# Fitting a helical minibinder to a MoaD/ThiS family protein

A shallow protein surface poses a chemical problem: a binder must cover its greasy side chains without stranding the polar groups beside them. Here that surface belonged to a MoaD/ThiS family protein from Bacillota, and a 94-residue minibinder faced it with two helices.

Target sequence: MISIELALFATLRIYNPNGESSEPFKMQVPEGSTVAYLLETLKIPPGESKQVFINSCRQELDYVLQEGERVAVFPPIAGG

Starting binder: HLSPEERRRRKRRDLQIVLEVLEDIQPFNKGNEEGFRRLLIYGLGEFANVLRKYGERRAERFVRRLREKVRRGEIPLDEAVEIAKRLVRRLRRQ

The predicted pose of the binder on its target:
Amino acid sequence: MISIELALFATLRIYNPNGESSEPFKMQVPEGSTVAYLLETLKIPPGESKQVFINSCRQELDYVLQEGERVAVFPPIAGG
Amino acid sequence: HLSPEERRRRKRRDLQIVLEVLEDIQPFNKGNEEGFRRLLIYGLGEFANVLRKYGERRAERFVRRLREKVRRGEIPLDEAVEIAKRLVRRLRRQ
């Protein structure tokens, strides 16, 4: 298991397991977990996330999460 | 085809999402200026895209220029985010 810090921005705050909030929270995931696996675990539908930043760098769904990373998830805003 | 009322409703919704993103970027990056800059550049890009989508040409040009000032370090980041939030709020009330 690895520990990450996560914030779900704007409309995604409803998927915060600690209650609706955009406040950062810590979460444990299996070592080797991808961004896609994280979103699936949070029950965020594929069409409701647009961009993920990890340590302030844009990353793809296949990026493998590392211990202590800070993850920000953005919803679609302009529709593309 | 969307009615004018439906288009205005969608514009207000999209601008509300922009406002919430701008509000969330700032505290997430407290103490991390470079992180704040990178996420703000992204957020301003999305704001400009919303403005383009709804035909707000003057506001779009203004936001793209603001984003470039942020990228170049020509404006304090807290000031840039407050300018952007004020513009979002103004446009939502139209």
């Amino acid at each position: 298991m690895i520990s990450i810090e996560l914030a779900l921005f704007a409309t995604l705050r409803i998927y915060n397991p600690n209650g609706e909030s955009s406040e950062p929270f810590k979460m444990q995931v299996p070592e080797g977990s991808t961004v896609a696996y994280l979103l699936e675990t949070l029950k965020i539908p594929p069409g409701e996330s647009k961009q993920v930043f990890i340590n302030s760098c844009r990353q793809e769904l296949d990026y493998v999460l590392q211990e202590g990373e800070r993850v920000a998830v953005f919803p679609p805003i302009a529709g593309g | 085809h969307l009615s004018p009322e439906e288009r205005r409703r969608r514009k207000r919704r999209d601008l509300q999402i922009v406002l919430e993103v701008l509000e969330d970027i700032q505290p997430f990056n407290k103490g991390n200026e470079e992180g704040f800059r990178r996420l703000l550049i992204y957020g301003l890009g999305e704001f400009a895209n919303v403005l383009r989508k709804y035909g707000e040409r003057r506001a779009e040009r203004f936001v793209r220029r603001l984003r470039e000032k942020v990228r170049r370090g020509e404006i304090p980041l807290d000031e840039a985010v407050e300018i952007a939030k004020r513009l979002v709020r103004r446009l939502r009330r139209q």

All structures and binding outcomes here came from computational prediction, not from measurement. Each candidate was built on, and compared with, the best design so far, called the reference. Mutated residues always belong to the binder, and their contact partners to the target.

## 1. Val21Ile + Phe36Leu

Val21, in helix 1, rested against the target's Phe74 and Ile77, while Phe36, in helix 2, had no consistent partner. Predicted affinity rose, and this candidate became the reference.

Ile21 kept the same neighbors, and Leu36 stayed off the interface. Binder Asp14 gained the target's Ile77, and binder Lys53 replaced Val50 against the target's Ala78. Isoleucine's extra carbon may have filled the hydrophobic patch better, though neither mutation was tested alone.

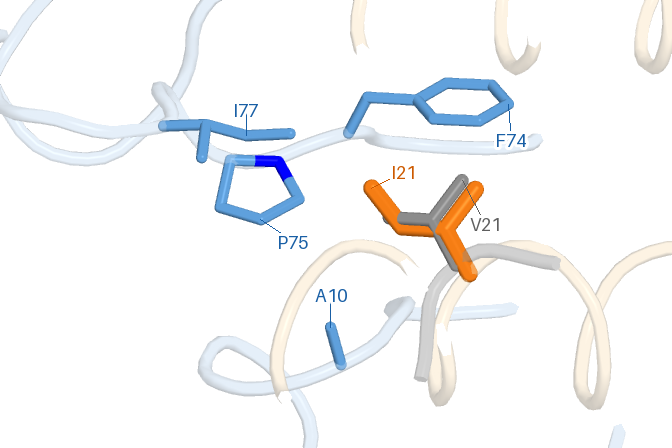
Val21Ile near target Phe74, Pro75 and Ile77, with the old side chain gray, the new one orange and target residues blue. Here and below, any dashes link polar atoms that lie close in one sampled model; the text counts only contacts that most of the models share.

## 2. Glu46Leu + Val50Lys

Both helix 2 residues touched the target's Ile77, and Glu46 formed a salt bridge with the target's Lys50. The modelled interaction got much weaker.

Both replacements still met Ile77, and the new lysine hydrogen-bonded to the Ala78 backbone. That apparently could not offset losing the salt bridge and the Ile77 contacts of binder Asp14 and Ile21.

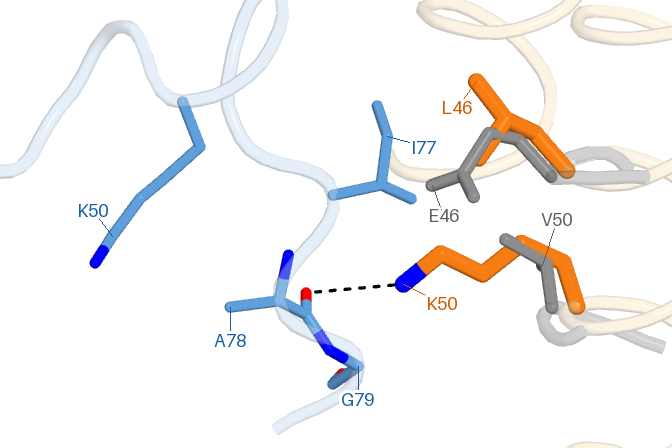
Glu46Leu + Val50Lys beside target Lys50, Ile77 and Ala78.

## 3. Asn29Leu

Asn29, in helix 1, only grazed the target's Ser56. Predicted affinity fell sharply.

Leucine made equally little contact, while binder Asp24 lost its hydrogen bond to the target's Ala10 backbone. A nonpolar group may suit this edge poorly, but the local contacts did not explain so large a drop.

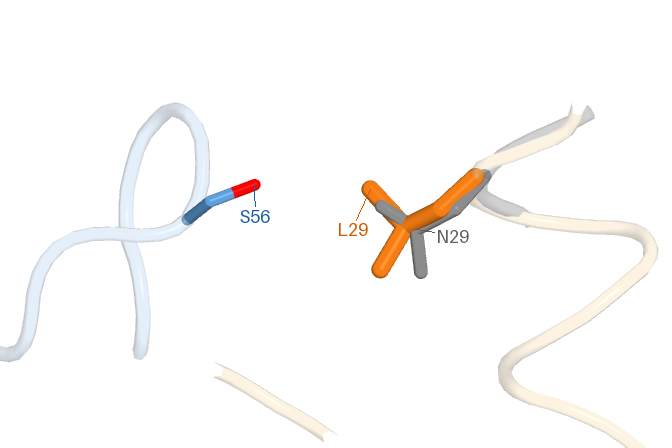
Asn29Leu next to target Ser56.

## 4. Glu46Tyr

This mutation replaced only the glutamate that paired with the target's Lys50 and touched Ile77. The modelled interface deteriorated severely.

Tyrosine hydrogen-bonded to the Pro76 backbone and kept Ile77, but binder Asp14, Ile17 and Ile21 all lost that residue. The neutral ring removed the charge pair and probably unsettled the nearby packing.

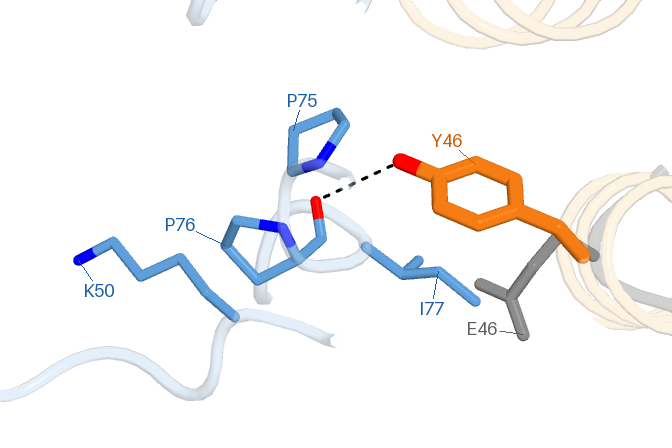
Glu46Tyr among target Lys50, Pro76 and Ile77.

## 5. Arg13His + Tyr42Glu

Binder Arg13, in helix 1, had no lasting contact, whereas Tyr42, in helix 2, lay across the target's Gln51, Phe53, Arg58 and Phe74. The pair was predicted to diminish binding greatly.

His13 remained unengaged, and Glu42 retained only Phe53. Losing the ring's broad coverage was the likelier cause.

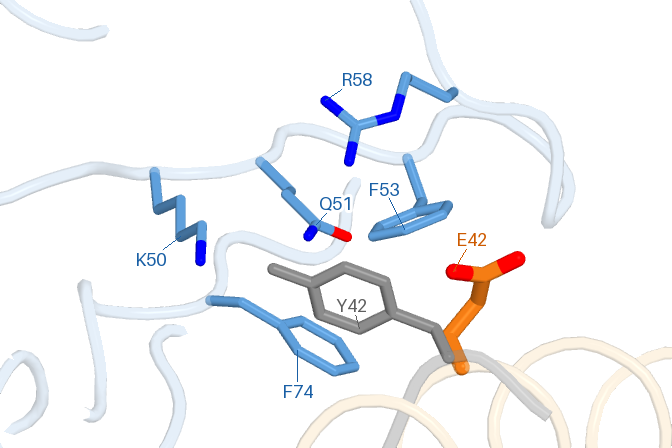
Tyr42Glu facing target Gln51, Phe53, Arg58 and Phe74.

## 6. Gly35Tyr + Leu39Val

In helix 2, Gly35 brushed the target's Ser56, and Leu39 sat against Phe53 and Phe74. Predicted affinity fell steeply.

Tyr35 reached Ser56 and Ala72, with a backbone hydrogen bond to the serine, but the shorter Val39 lost Phe53. Binder Ile25 also left the target's Phe74, suggesting that the added bulk or the shortened side chain loosened the central packing.

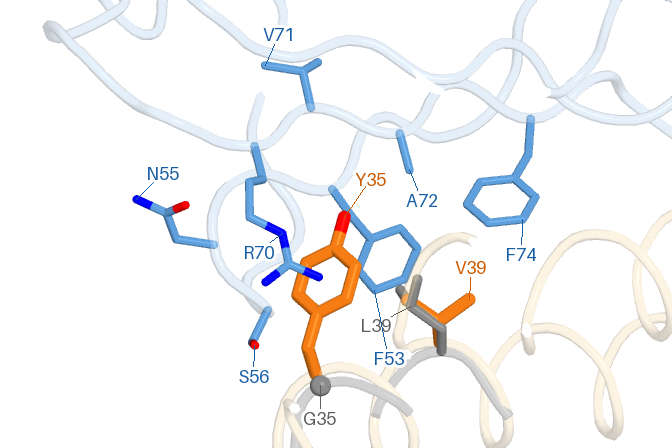
Gly35Tyr + Leu39Val near target Phe53, Ser56, Ala72 and Phe74.

## 7. Asp24Trp + Ile25Met

In helix 1, Asp24 touched the target's Phe9 and hydrogen-bonded to Ser22 and the Ala10 backbone, while Ile25 contacted Phe9 and Phe74. The modelled interaction became far weaker.

The binder shifted, with Trp24 settling against Phe9, Phe53, Ala72 and Phe74 and Met25 disengaging. Tryptophan seemingly took over isoleucine's hydrophobic patch at the cost of aspartate's hydrogen bonds.

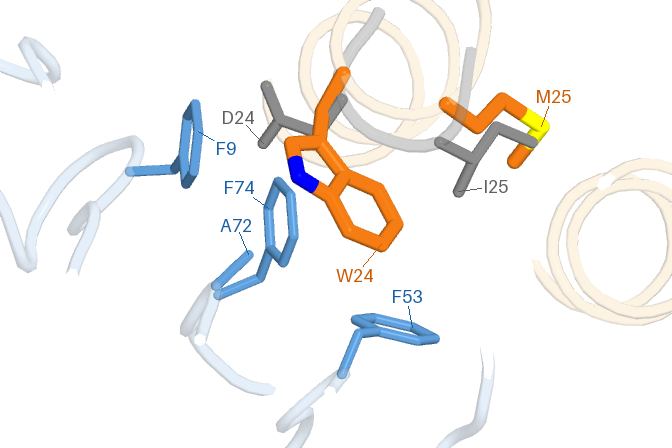
Asp24Trp + Ile25Met with target Phe9, Phe53, Ala72 and Phe74, the old binder overlaid on the new pose.

## 8. Phe28Asp

Phe28, in helix 1, nestled among the target's Ala7, Phe9, Pro24, Arg70, Val71 and Ala72, its backbone hydrogen-bonded to Arg70. Predicted affinity fell drastically.

The binder could no longer be placed reliably. A small carboxylate presumably could not fill this largely nonpolar pocket and was costly to strip of water.

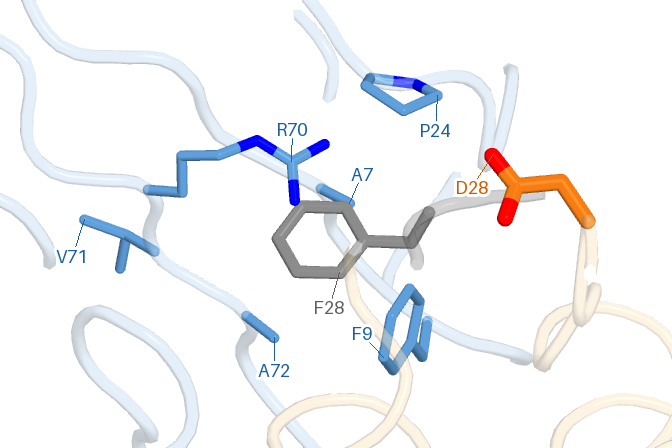
Phe28Asp, overlaid on the earlier design's pose, among target Ala7, Phe9, Pro24, Arg70, Val71 and Ala72.

## 9. Tyr42Arg

Arginine replaced the ring that spanned the target's Gln51, Phe53, Arg58 and Phe74. The modelled interface deteriorated greatly.

Arg42 kept only Phe53 and brought positive charge close to Arg58. Repulsion may have contributed, but glutamate had shed the same contacts, pointing to the missing ring as the shared problem.

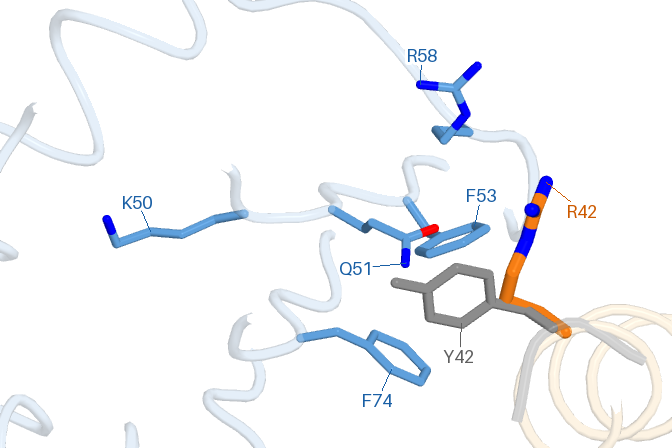
Tyr42Arg beside target Gln51, Phe53, Arg58 and Phe74.

## 10. Val18Trp + Glu46Trp

Val18, in helix 1, skimmed the target's Ile77, and Glu46 held the salt bridge to its Lys50. The modelled interaction got substantially weaker.

Trp18 found no stable partner, and Trp46 lay against Pro75 and Ile77. As in the other position 46 variants, hydrophobic contact apparently could not replace the charge pair.

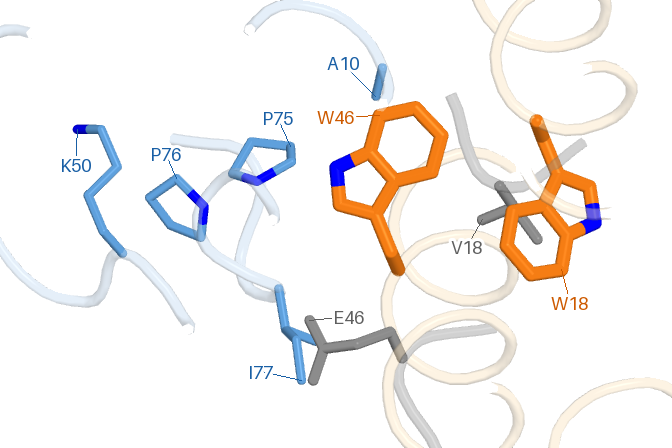
Val18Trp + Glu46Trp with target Ala10, Lys50, Pro75 and Ile77.

## 11. Pro27Ala

Pro27 sat in helix 1 without consistently touching the target. The mutation was predicted to boost binding, and it was carried into the new reference.

Ala27 made no contact either, but binder Ile21 gained the target's Pro75 and binder Leu39 gained Ser56, while binder Asp24 packed less against Ser22. Proline lacks the amide hydrogen that helices use, so alanine may have steadied the turn bearing Asp24 and Phe28.

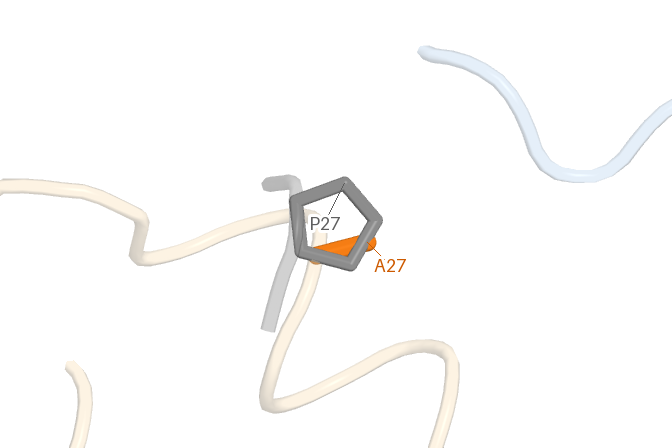
Pro27Ala, with no target residue near enough to be drawn.

## 12. Phe28Ile + Lys53Asp

Phe28 filled the pocket around the target's Phe9 and Ala72, and binder Lys53, in helix 2, touched Ala78. Predicted affinity fell a long way.

Ile28 kept only Phe9 and the backbone bond to Arg70, while Asp53 just grazed Gly79. Hydrophobicity without the ring's reach seemed insufficient, although the charge reversal could also have mattered.

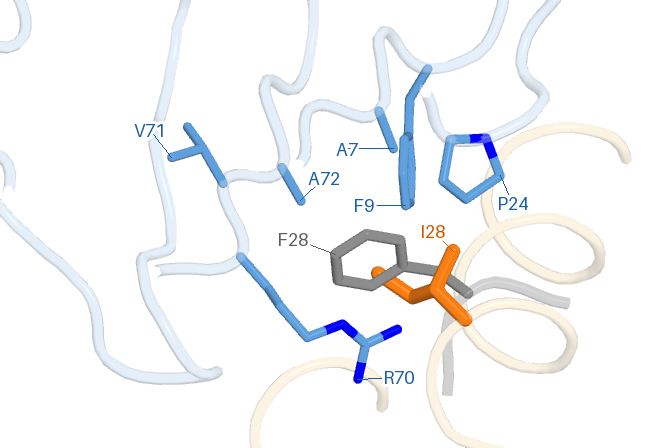
Phe28Ile among target Ala7, Phe9, Pro24, Arg70, Val71 and Ala72.

## 13. Glu20Gln + Arg38Tyr

Glu20, in helix 1, touched the target's Ala10 and formed a salt bridge with its Arg13; Arg38, in helix 2, leaned on Ser56. The modelled interaction got weaker.

Both kept their packing partners, but neutral Gln20 lost the salt bridge, which passed to binder Asp24. Either mutation could have been responsible.

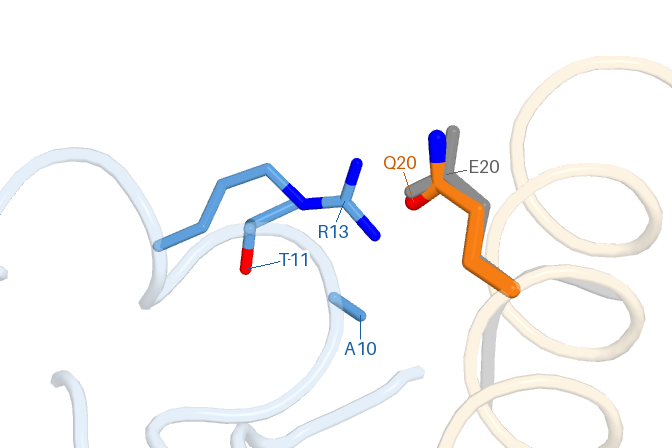
Glu20Gln near target Ala10, Thr11 and Arg13.

## 14. Ile25Phe + Leu39Glu

Ile25 contacted the target's Phe9 and Phe74, and Leu39 met Phe53, Ser56 and Phe74. Together the mutations were predicted to diminish binding severely.

Phe25 kept its partners, but Glu39 held only Phe53, and the polar links from binder Asp24 to Ser22 and from binder Glu46 to Lys50 disappeared. A charge in the aromatic center was the more plausible culprit.

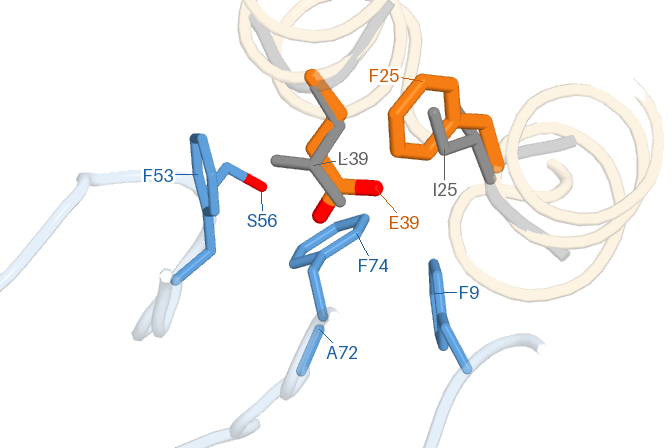
Ile25Phe + Leu39Glu against target Phe9, Phe53, Ser56 and Phe74.

## 15. Leu39Ile

The leucine against the target's Phe53, Ser56 and Phe74 was exchanged for its isomer. Predicted affinity fell.

The unchanged contacts offered no explanation. Like valine, isoleucine branches next to the backbone, which may suit this helix or crevice less well.

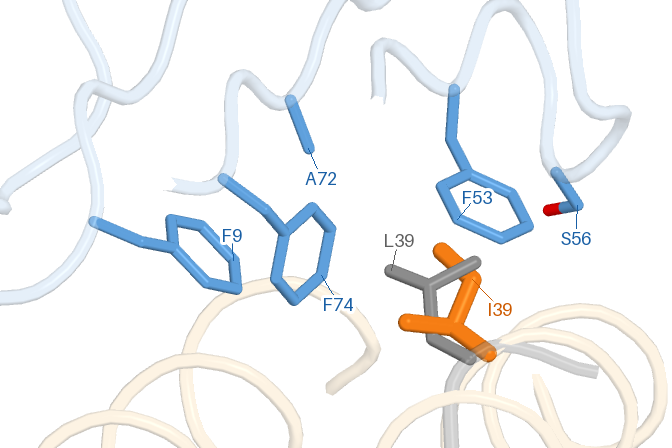
Leu39Ile beside target Phe53, Ser56 and Phe74.

## 16. Asp24Glu + Arg38Tyr

Asp24 touched the target's Phe9 and hydrogen-bonded to Ala10 and Ser22, while Arg38 rested on Ser56. The modelled interface deteriorated.

All these contacts survived, and Glu24 added packing against Ser22, leaving the loss unexplained. Arg38Tyr had now appeared in two weaker candidates, but never alone.

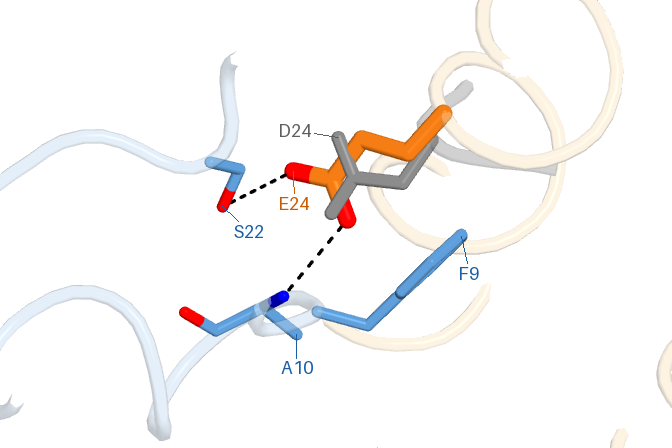
Asp24Glu near target Phe9, Ala10 and Ser22.

## 17. Asn32Leu + Gly35His

Asn32, in the loop between the helices, and Gly35 both lay at the fringe of the target's Ser56. Predicted affinity fell dramatically.

No dependable binding arrangement emerged. Histidine, like tyrosine earlier, may have crowded the space glycine left open, or leucine may have disturbed the loop.

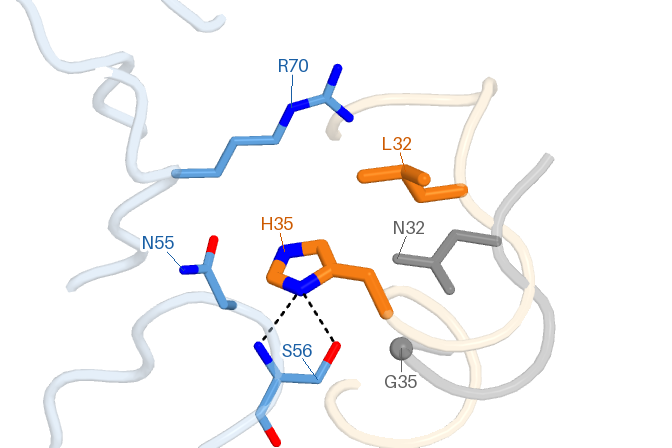
Asn32Leu + Gly35His by target Asn55, Ser56 and Arg70.

## 18. Asn29Gln

The asparagine that grazed the target's Ser56 was lengthened by one carbon. Predicted affinity held about level, and the reference stayed in place.

Gln29 hydrogen-bonded to Ser56, an exposed bond that probably gained little over bonding to water. Set beside leucine, this suggested a preference for polar side chains here.

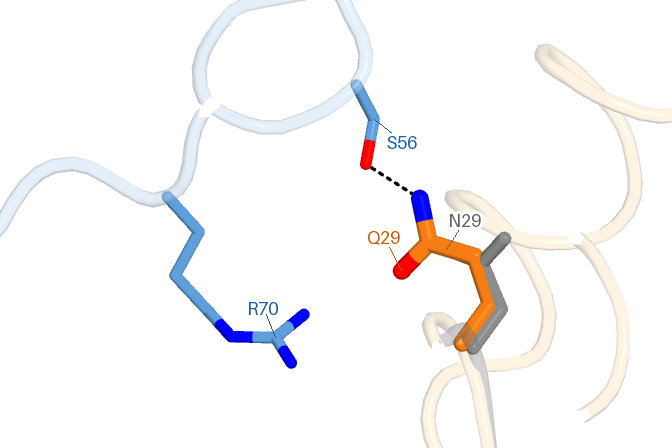
Asn29Gln near target Ser56 and Arg70.

## 19. Asp24Glu + Tyr42Phe

Asp24 bonded to the target's Ala10 and Ser22, and Tyr42 covered Gln51, Phe53, Arg58 and Phe74. The modelled interaction got weaker.

Glu24 kept its hydrogen bonds and added a salt bridge to the target's Arg13, while Phe42 lost only Arg58. The drop was milder than with charged residues at position 42, consistent with the ring mattering most. Any cost of the missing hydroxyl could not be separated from Asp24Glu.

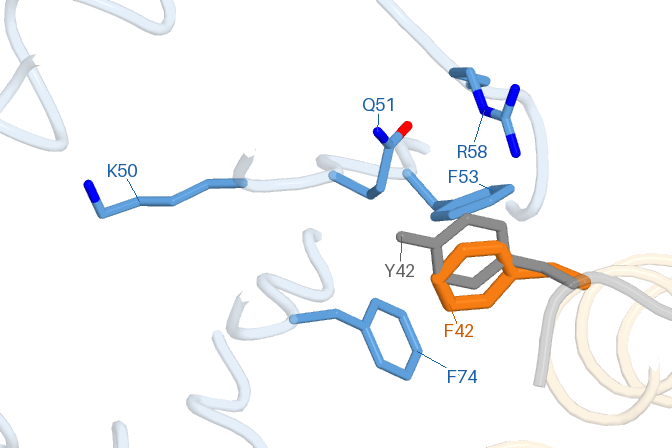
Tyr42Phe facing target Gln51, Phe53, Arg58 and Phe74.

## What the target wants from a binder

The best design was candidate 11, carrying Val21Ile, Pro27Ala and Phe36Leu. Its interface was confidently modelled, and its predicted affinity stood far above the starting binder's.

Final binder: HLSPEERRRRKRRDLQIVLEILEDIQAFNKGNEEGLRRLLIYGLGEFANVLRKYGERRAERFVRRLREKVRRGEIPLDEAVEIAKRLVRRLRRQ

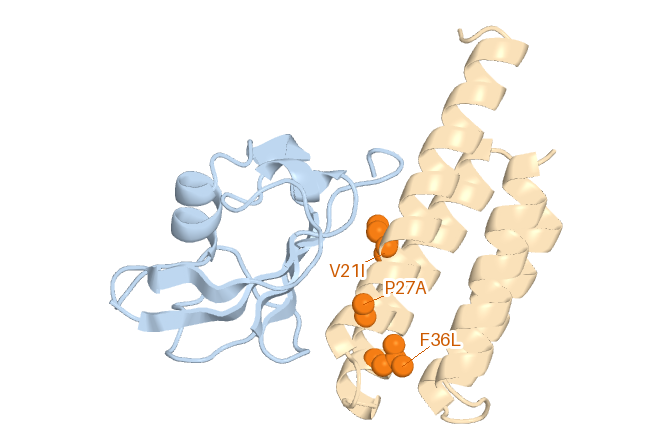
The final complex, with the target pale blue, the binder pale orange and side chains that differ from the start as orange spheres.

The predictions favored two aromatic anchors on the binder: Phe28 in the pocket around the target's Phe9 and Ala72, and Tyr42 across its Phe53 and Phe74. Aliphatic binder residues completed the core, with Ile21 and Ile25 against the target's Phe74, Ile17 against Ile77, and leucine preferred at position 39.

At the rim, the favored binder kept its acids: Glu46 for the target's Lys50, Asp24 for Ala10 and Ser22, and, less certainly, Glu20 for Arg13. Binder position 29 did best with an amide, and position 27 with alanine over proline.

The predictions argued against charges at binder positions 28, 39 and 42, nonpolar or aromatic replacements for Glu46 and, on evidence from paired mutations only, large rings at positions 24 and 35.